# Nanobody variants against an ABM domain-containing protein

The target was an ABM domain-containing protein from Pseudomonadota.

Target sequence: MIIRSAVLEGEVPEADRAHFDRQMRETVLPAIRRYPGIRDVKLRWAAEQEAGAPPVYVVFDLHFDSLEAMHQALASEIRQEVRQQLGTIMPLFQGRVYHLVMSQDA

Starting nanobody, numbered sequentially along the chain: EVQLVESGGGLVQPGRSLTLSCAASGFPVSTYIMGWYRQAPGKQRELVAAIFEGGTYYADSVKGRFTISRDNAKNSIYLQMNSLRPEDTALYYCAAKDISGGKRYWGQGTQVTVSS

The predicted pose of the binder on its target:
């Protein structure tokens, strides 16, 4: 099992937070679910930040059977829709975005 | 080297229109989240409009009056500002954000003043 995590490290100003979170839940997440070959997607919101940990806001975990399945999904037309939807709200995000591609033991 | 150069600011009467331009160098505007921000005296900088691929965003205060557009051939973005009001008076900034990173780049700003 391959998990591709998109980590949003940072913050959203209070005035924009409800809109940002709603777009992630109601627009971006459903589009990600339509990736070809995707097995699951989890949206994890930071609940607590321990001392010394980075200030993570939200993480998307995309589950695929293999690296090949992941690359096929990311080459699909669905990725264009996902990027467009993210692009309309990411100006509201103050921080960085990075990806982790990890293999999960059975 | 990333550079953003705004132009097109000026003094205009209420109800008139103005077009701002932002010429980018060092990166293709088609691959960045491009936006316009503004900062009025005594206020914080606020996002006005953004464009990425086929999607756009507008602040409620400008929706229906302002239009952001992108010209990939000229590596530029524009802000068409219609029905201008005194409260639109601000220093307007072009900004670029790499979707894969967290860094945001700023231009120097262009002043828009809406006054009788």
């Amino acid at each position: 099992m391959i998990i591709r995590s998109a980590v949003l490290e940072g913050e959203v100003p209070e005035a924009d937070r409800a809109h940002f979170d709603r777009q992630m839940r109601e627009t971006v997440l459903p589009a990600i679910r339509r990736y070809p070959g995707i097995r699951d997607v989890k949206l994890r919101w930071a609940a607590e930040q321990e001392a010394g940990a980075p200030p993570v806001y939200v993480v998307f975990d995309l589950h695929f059977d293999s690296l090949e399945a992941m690359h096929q999904a990311l080459a699909s037309e669905i990725r264009q829709e996902v990027r467009q939807q993210l692009g309309t709200i990411m100006p509201l995000f103050q921080g960085r975005v990075y990806h982790l591609v990890m293999s999960q033991d059975a | 080297e990333v550079q953003l150069v705004e132009s097109g600011g000026g003094l205009v009467q209420p109800g008139r229109s103005l077009t701002l331009s932002c010429a980018a160098s060092g990166f293709p505007v088609s691959t960045y989240i491009m936006g316009w921000y503004r900062q009025a005296p005594g206020k914080q900088r606020e996002l006005v409009a953004a464009i990425f691929e086929g999607g756009t965003y507008y602040a409620d205060s400008v929706k229906g009056r302002f239009t952001i557009s992108r010209d990939n051939a000229k590596n530029s973005i524009y802000l068409q500002m219609n029905s201008l009001r005194p409260e639109d008076t601000a220093l307007y900034y072009c900004a670029a954000k790499d979707i894969s990173g967290g860094k945001r780049y700023w231009g120097q700003g262009t002043q828009v003043t809406v006054s009788s």

All structures and binding outcomes here are predictions, with no affinity measurements behind them.

## Design 1: G to Y at position 55, I to W at position 99

Swapping G to Y at position 55 and I to W at position 99 was disfavored by the calculation. In the starting binder, G55 in CDR2 grazed target Q84 and T88, while I99 in CDR3 rested against R83 on the same helical stretch. The variant could not be placed reliably. Either large ring may have crowded the helix, but their effects were not separable.

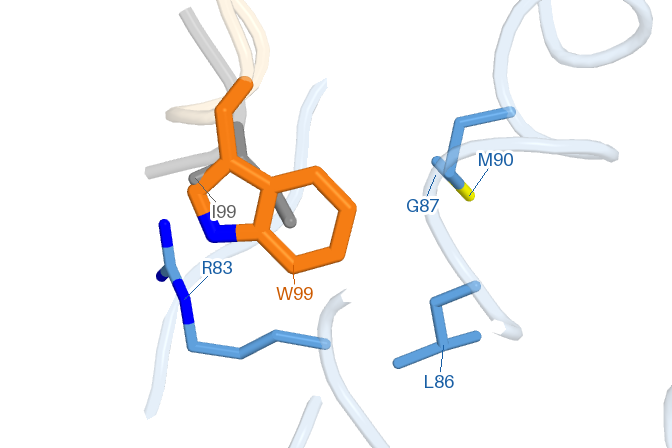
I to W at position 99, with the old side chain in gray, the new one in orange, and target R83, L86, G87 and M90 in blue. The close-ups each come from a single predicted structure, whose polar contacts are dashed; the description keeps to bonds found in a majority of the models.

## Design 2: F to W at position 52

With F to W at position 52, the nanobody was predicted to bind worse than the start. F52 in CDR2 had lain against target R83, Q84 and G87. No dependable pose emerged with tryptophan, so the contacts offered no explanation.

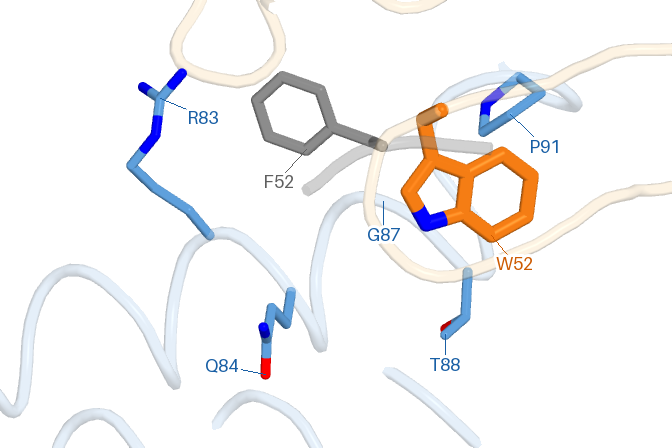
F to W at position 52, beside target R83, Q84, G87, T88 and P91.

## Design 3: F to V at position 52

The modelled interaction also got weaker with F to V at position 52, and the binding geometry became uncertain. A helical glycine such as target G87 leaves a flat patch that a ring can cover, and valine was probably too short for that job.

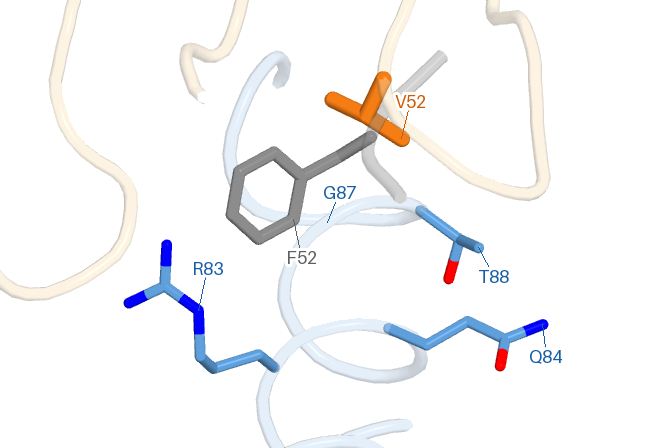
F to V at position 52, near target R83, Q84, G87 and T88.

## Design 4: R to G at position 104

R to G at position 104 was predicted to destabilize the complex. This CDR3 arginine had hydrogen-bonded to the target backbone at P91 and F93. Glycine has no side chain to do that and also loosens a loop, either of which could explain why no clear pose formed.

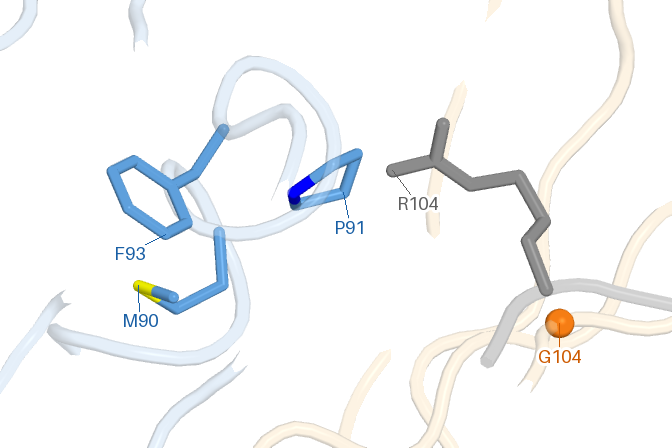
R to G at position 104, overlaid on the earlier pose with target M90, P91 and F93.

## Design 5: F to W at position 52, G to R at position 102

Combining F to W at position 52 with G to R at position 102 gave a design expected to be a weaker binder. F52 had touched the target helix, whereas G102 in CDR3 had no lasting partner. The variant's placement was unresolved, and arginine evidently did not rescue the tryptophan swap. The start remained the incumbent.

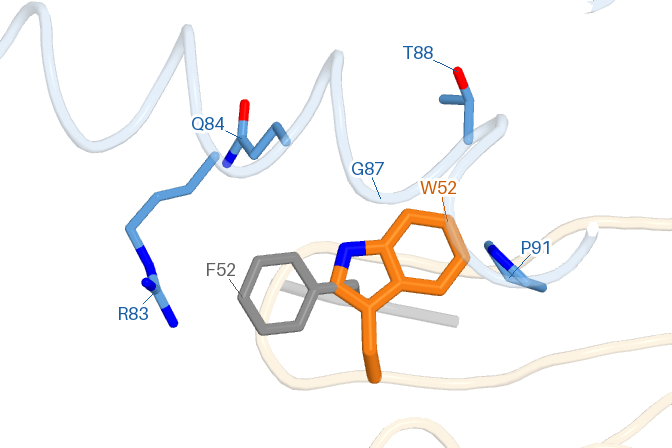
F to W at position 52, facing target R83, Q84, G87, T88 and P91.

## Design 6: G to P at position 102

The calculation favored G to P at position 102, making this the new incumbent. Neither residue held a steady target contact, but the interface shifted elsewhere. Binder E53 now met target R83, and binder I99 packed against target V97 and formed a backbone-to-backbone hydrogen bond with it.

In exchange, binder I33 lost target G87, binder L47 lost target L92, and binder Y37 gave up its hydrogen bond to the target's P91 backbone. Proline restricts backbone motion, so it plausibly held CDR3 in a shape suited to pairing with the target strand.

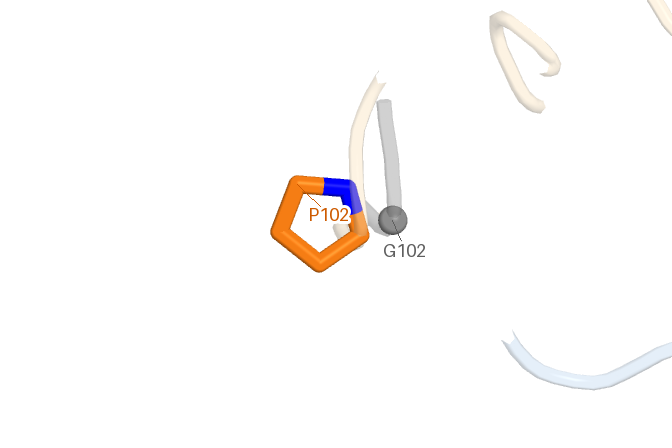
G to P at position 102, with the old binder laid onto the new pose and no target residue near enough to draw.

## Design 7: F to W at position 52

On the P102 background, F to W at position 52 was predicted to bind far worse. The incumbent's F52 sat over target G87, and the tryptophan variant found no convincing arrangement. The larger ring seemed poorly accommodated in this particular sequence context.

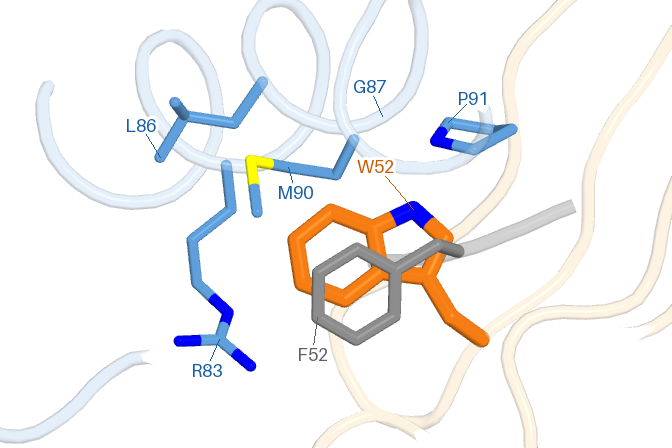
F to W at position 52, among target R83, L86, G87, M90 and P91.

## Design 8: E to Y at position 53

E to Y at position 53 was predicted to stabilize the complex and was carried forward with P102. The CDR2 glutamate had both packed against target R83 and formed a salt bridge with it. Tyrosine kept only the packing. An aromatic face can lie along arginine's chain and flat charged tip, which may have been worth more than an ion pair competing with water.

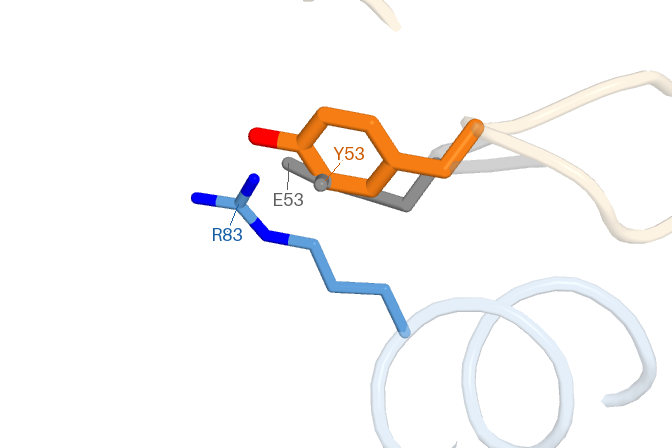
E to Y at position 53, next to target R83.

## Design 9: K to S at position 97, R to Q at position 104

The modelled interaction became much weaker after K to S at position 97 and R to Q at position 104. In the incumbent's CDR3, K97 hydrogen-bonded to the backbone of target G95, while R104 by now only brushed target P91 and F93. The variant had no trustworthy pose. Serine's short reach was a reasonable suspect, although the pair also removed two positive charges.

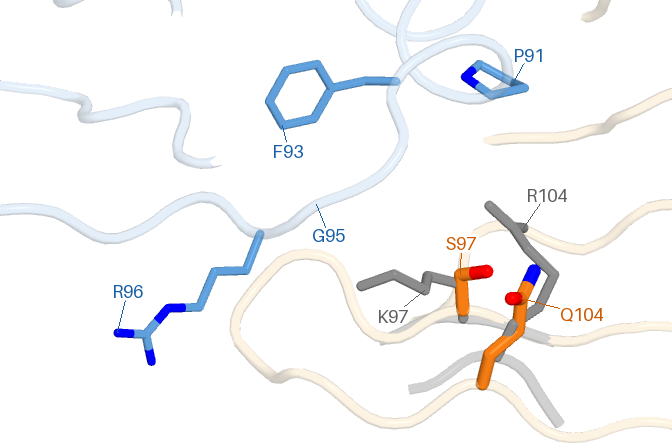
K to S at position 97 and R to Q at position 104, overlaid on the earlier pose with target P91, F93, G95 and R96.

## Design 10: F to L at position 52, G to Q at position 54

A design carrying F to L at position 52 and G to Q at position 54 was expected to be a weaker binder. L52 retained phenylalanine's packing against target G87 and M90. Nearby in CDR2, G54 had skimmed target Q84, and Q54 only skimmed Q80 and Q84. Such similar contacts did not explain the decline or show which swap caused it.

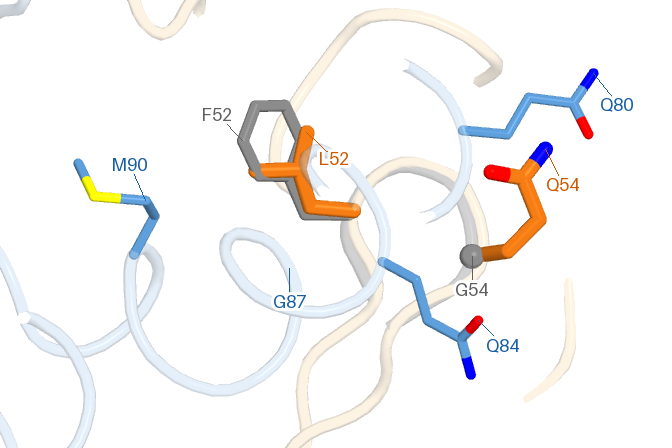
F to L at position 52 and G to Q at position 54, with target Q80, Q84, G87 and M90.

## Design 11: F to Q at position 52

F to Q at position 52 was strongly disfavored by the calculation. The ring covering target G87 and M90 gave way to a flexible amide, and no well-defined complex resulted. A polar group was probably a poor match for that largely nonpolar patch.

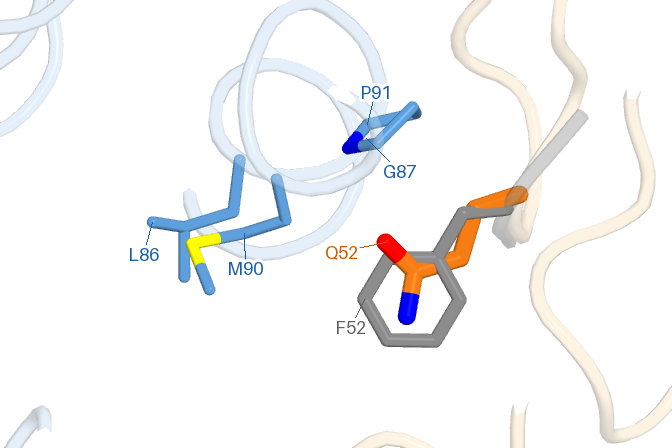
F to Q at position 52, near target L86, G87, M90 and P91.

## Design 12: Y to F at position 57

Predicted binding was essentially unchanged by Y to F at position 57, so the incumbent kept Y57. Both rings at this CDR2 site leaned on target L92, suggesting that the hydroxyl contributed little.

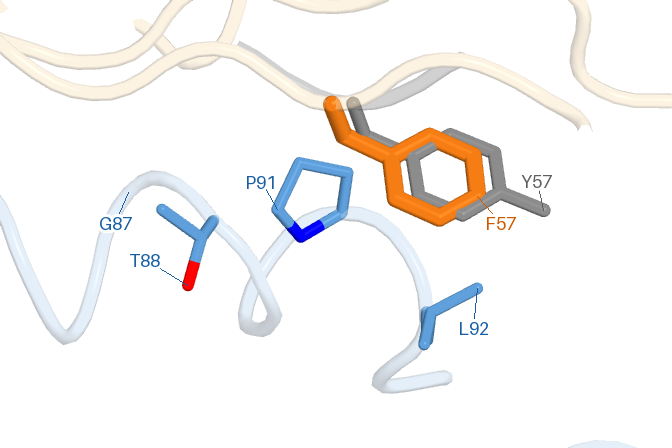
Y to F at position 57, alongside target G87, T88, P91 and L92.

## Design 13: G to R at position 55

Swapping G to R at position 55 was predicted to destabilize the complex severely. G55 had lightly touched target Q84, G87 and T88, and with arginine the binder's position became doubtful. There may have been too little room beside the helix, or CDR2 may have needed glycine's backbone freedom.

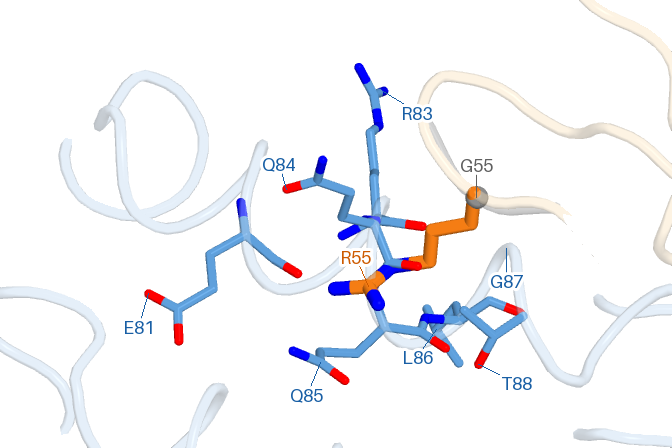
G to R at position 55, overlaid on the earlier pose beside target residues including Q84, G87 and T88.

## Design 14: F to W at position 52, G to S at position 101

With F to W at position 52 and G to S at position 101, the nanobody was predicted to bind better, and both swaps entered the incumbent. W52 kept the packing against target G87 and M90 and extended it to L86. In CDR3, S101 made only glancing contact with target G95 and R96, as glycine had, but neighboring P102 now packed against both.

Tryptophan alone had been disfavored in designs 2 and 7, so its fit apparently depended on context. Y53, S101 or both may have helped accommodate it, and neither of the new swaps could be credited separately.

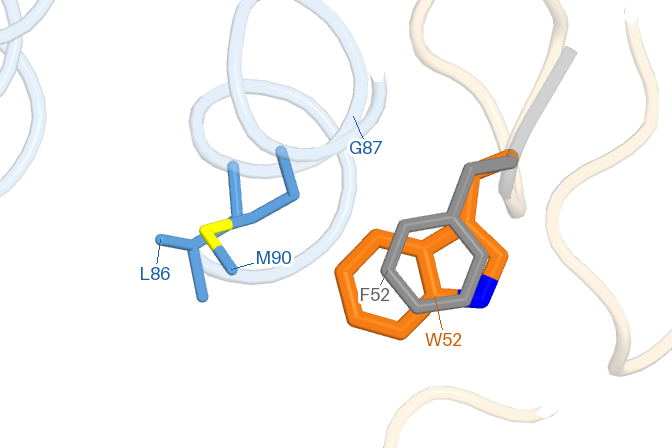
F to W at position 52, with target L86, G87 and M90.

## Design 15: K to Q at position 97, I to V at position 99

A far weaker binder was expected from K to Q at position 97 plus I to V at position 99. K97 had hydrogen-bonded to the target's G95 backbone, while I99 packed against target M90 and V97 and paired with the V97 backbone. The variant lacked a reliable pose. Shortening these side chains may have loosened CDR3's hold on the strand, though each swap's share was unknown.

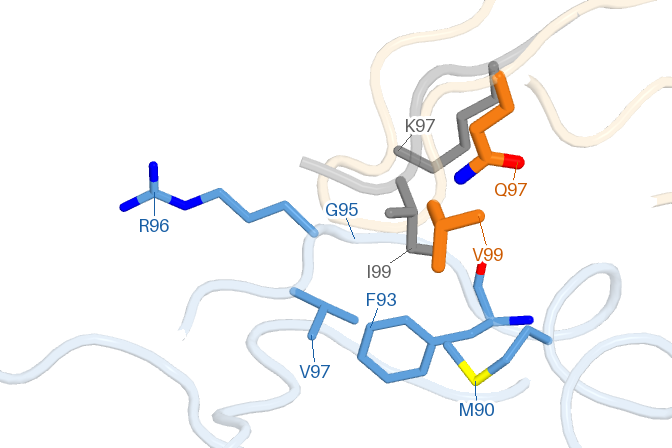
K to Q at position 97 and I to V at position 99, overlaid on the earlier pose with target M90, F93, G95, R96 and V97.

## Design 16: I to R at position 99

The calculation heavily disfavored I to R at position 99. Isoleucine had nestled against target M90 and V97, and no credible placement survived the swap. Arginine would have brought a charge into that hydrophobic site, close to the target's own positive R83, which was a likely penalty.

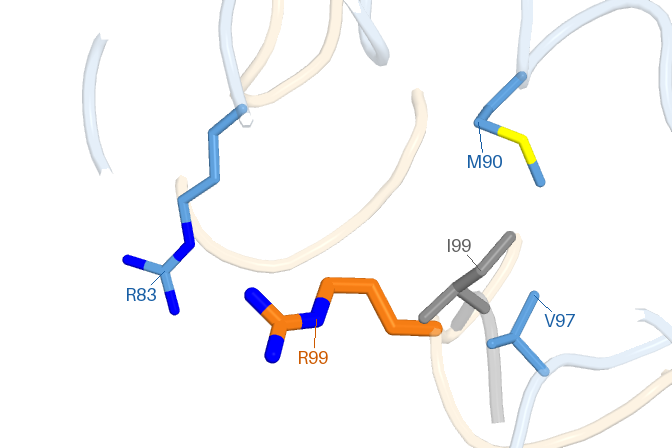
I to R at position 99, overlaid on the earlier pose with target R83, M90 and V97.

## Design 17: Y to S at position 53, K to Y at position 103

Together, Y to S at position 53 and K to Y at position 103 made the modelled interaction much weaker. Y53 had lain against target R83, whereas K103 in CDR3 had no persistent contact. The new geometry was unsettled. Losing the ring at 53 was the simpler explanation, but Y103 could also have disturbed its loop.

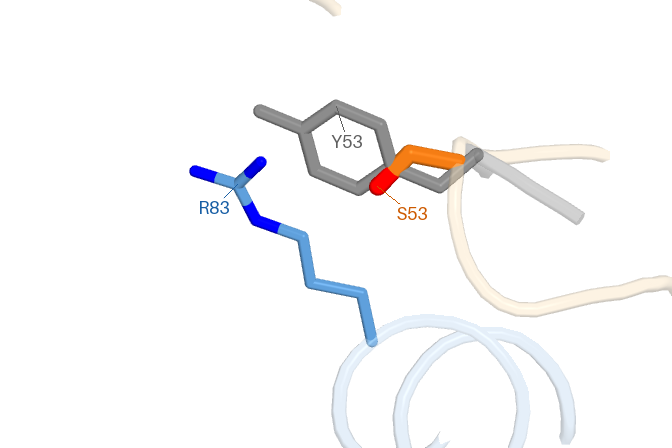
Y to S at position 53, overlaid on the earlier pose beside target R83.

## Design 18: I to A at position 33, Y to R at position 57

The design with I to A at position 33 and Y to R at position 57 was predicted to bind much worse. I33 in CDR1 had contacted target M90 and P91, and Y57 had covered target L92. No firm pose remained, probably because hydrophobic packing was lost at one or both sites.

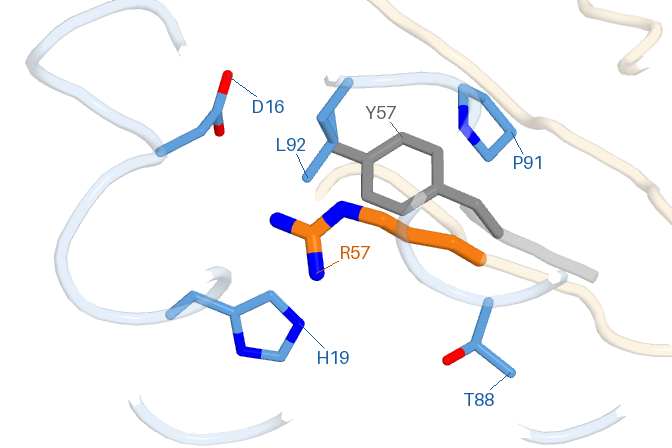
Y to R at position 57, near target D16, H19, T88, P91 and L92.

## The final incumbent and what the predictions favor

Design 14 was the best overall and was predicted to bind far better than the start. It carried F to W at position 52, E to Y at position 53, G to S at position 101 and G to P at position 102.

Final sequence: EVQLVESGGGLVQPGRSLTLSCAASGFPVSTYIMGWYRQAPGKQRELVAAIWYGGTYYADSVKGRFTISRDNAKNSIYLQMNSLRPEDTALYYCAAKDISSPKRYWGQGTQVTVSS

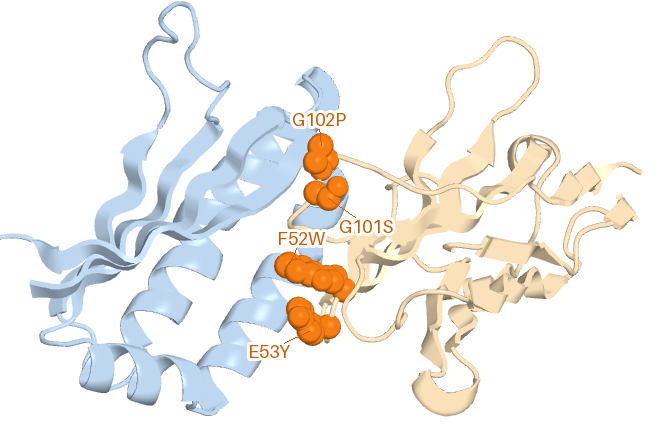
The whole final complex, with the target in pale blue, the binder in pale orange and the side chains that differ from the start as orange spheres.

Over the target's helical surface, the predictions favor hydrophobic and aromatic cover. Binder I33, L47 and A50 surrounded target P91, while tyrosine or phenylalanine at 57 suited target L92. Tyrosine at 53 was preferred to glutamate against target R83. Position 52 did best with a ring over target G87 and M90, with tryptophan favored only alongside Y53 and S101.

Along the target strand, they favor a CDR3 with proline at 102, lysine at 97 reaching the target's G95 backbone, and isoleucine at 99 against target M90 and V97. They argue against small or polar residues at 52, bulk in place of G55, a positive charge at 99 and glycine at 104. Shortening the binder's side chains at 33, 53, 97 or 99 also looks risky, although that evidence came only from paired swaps.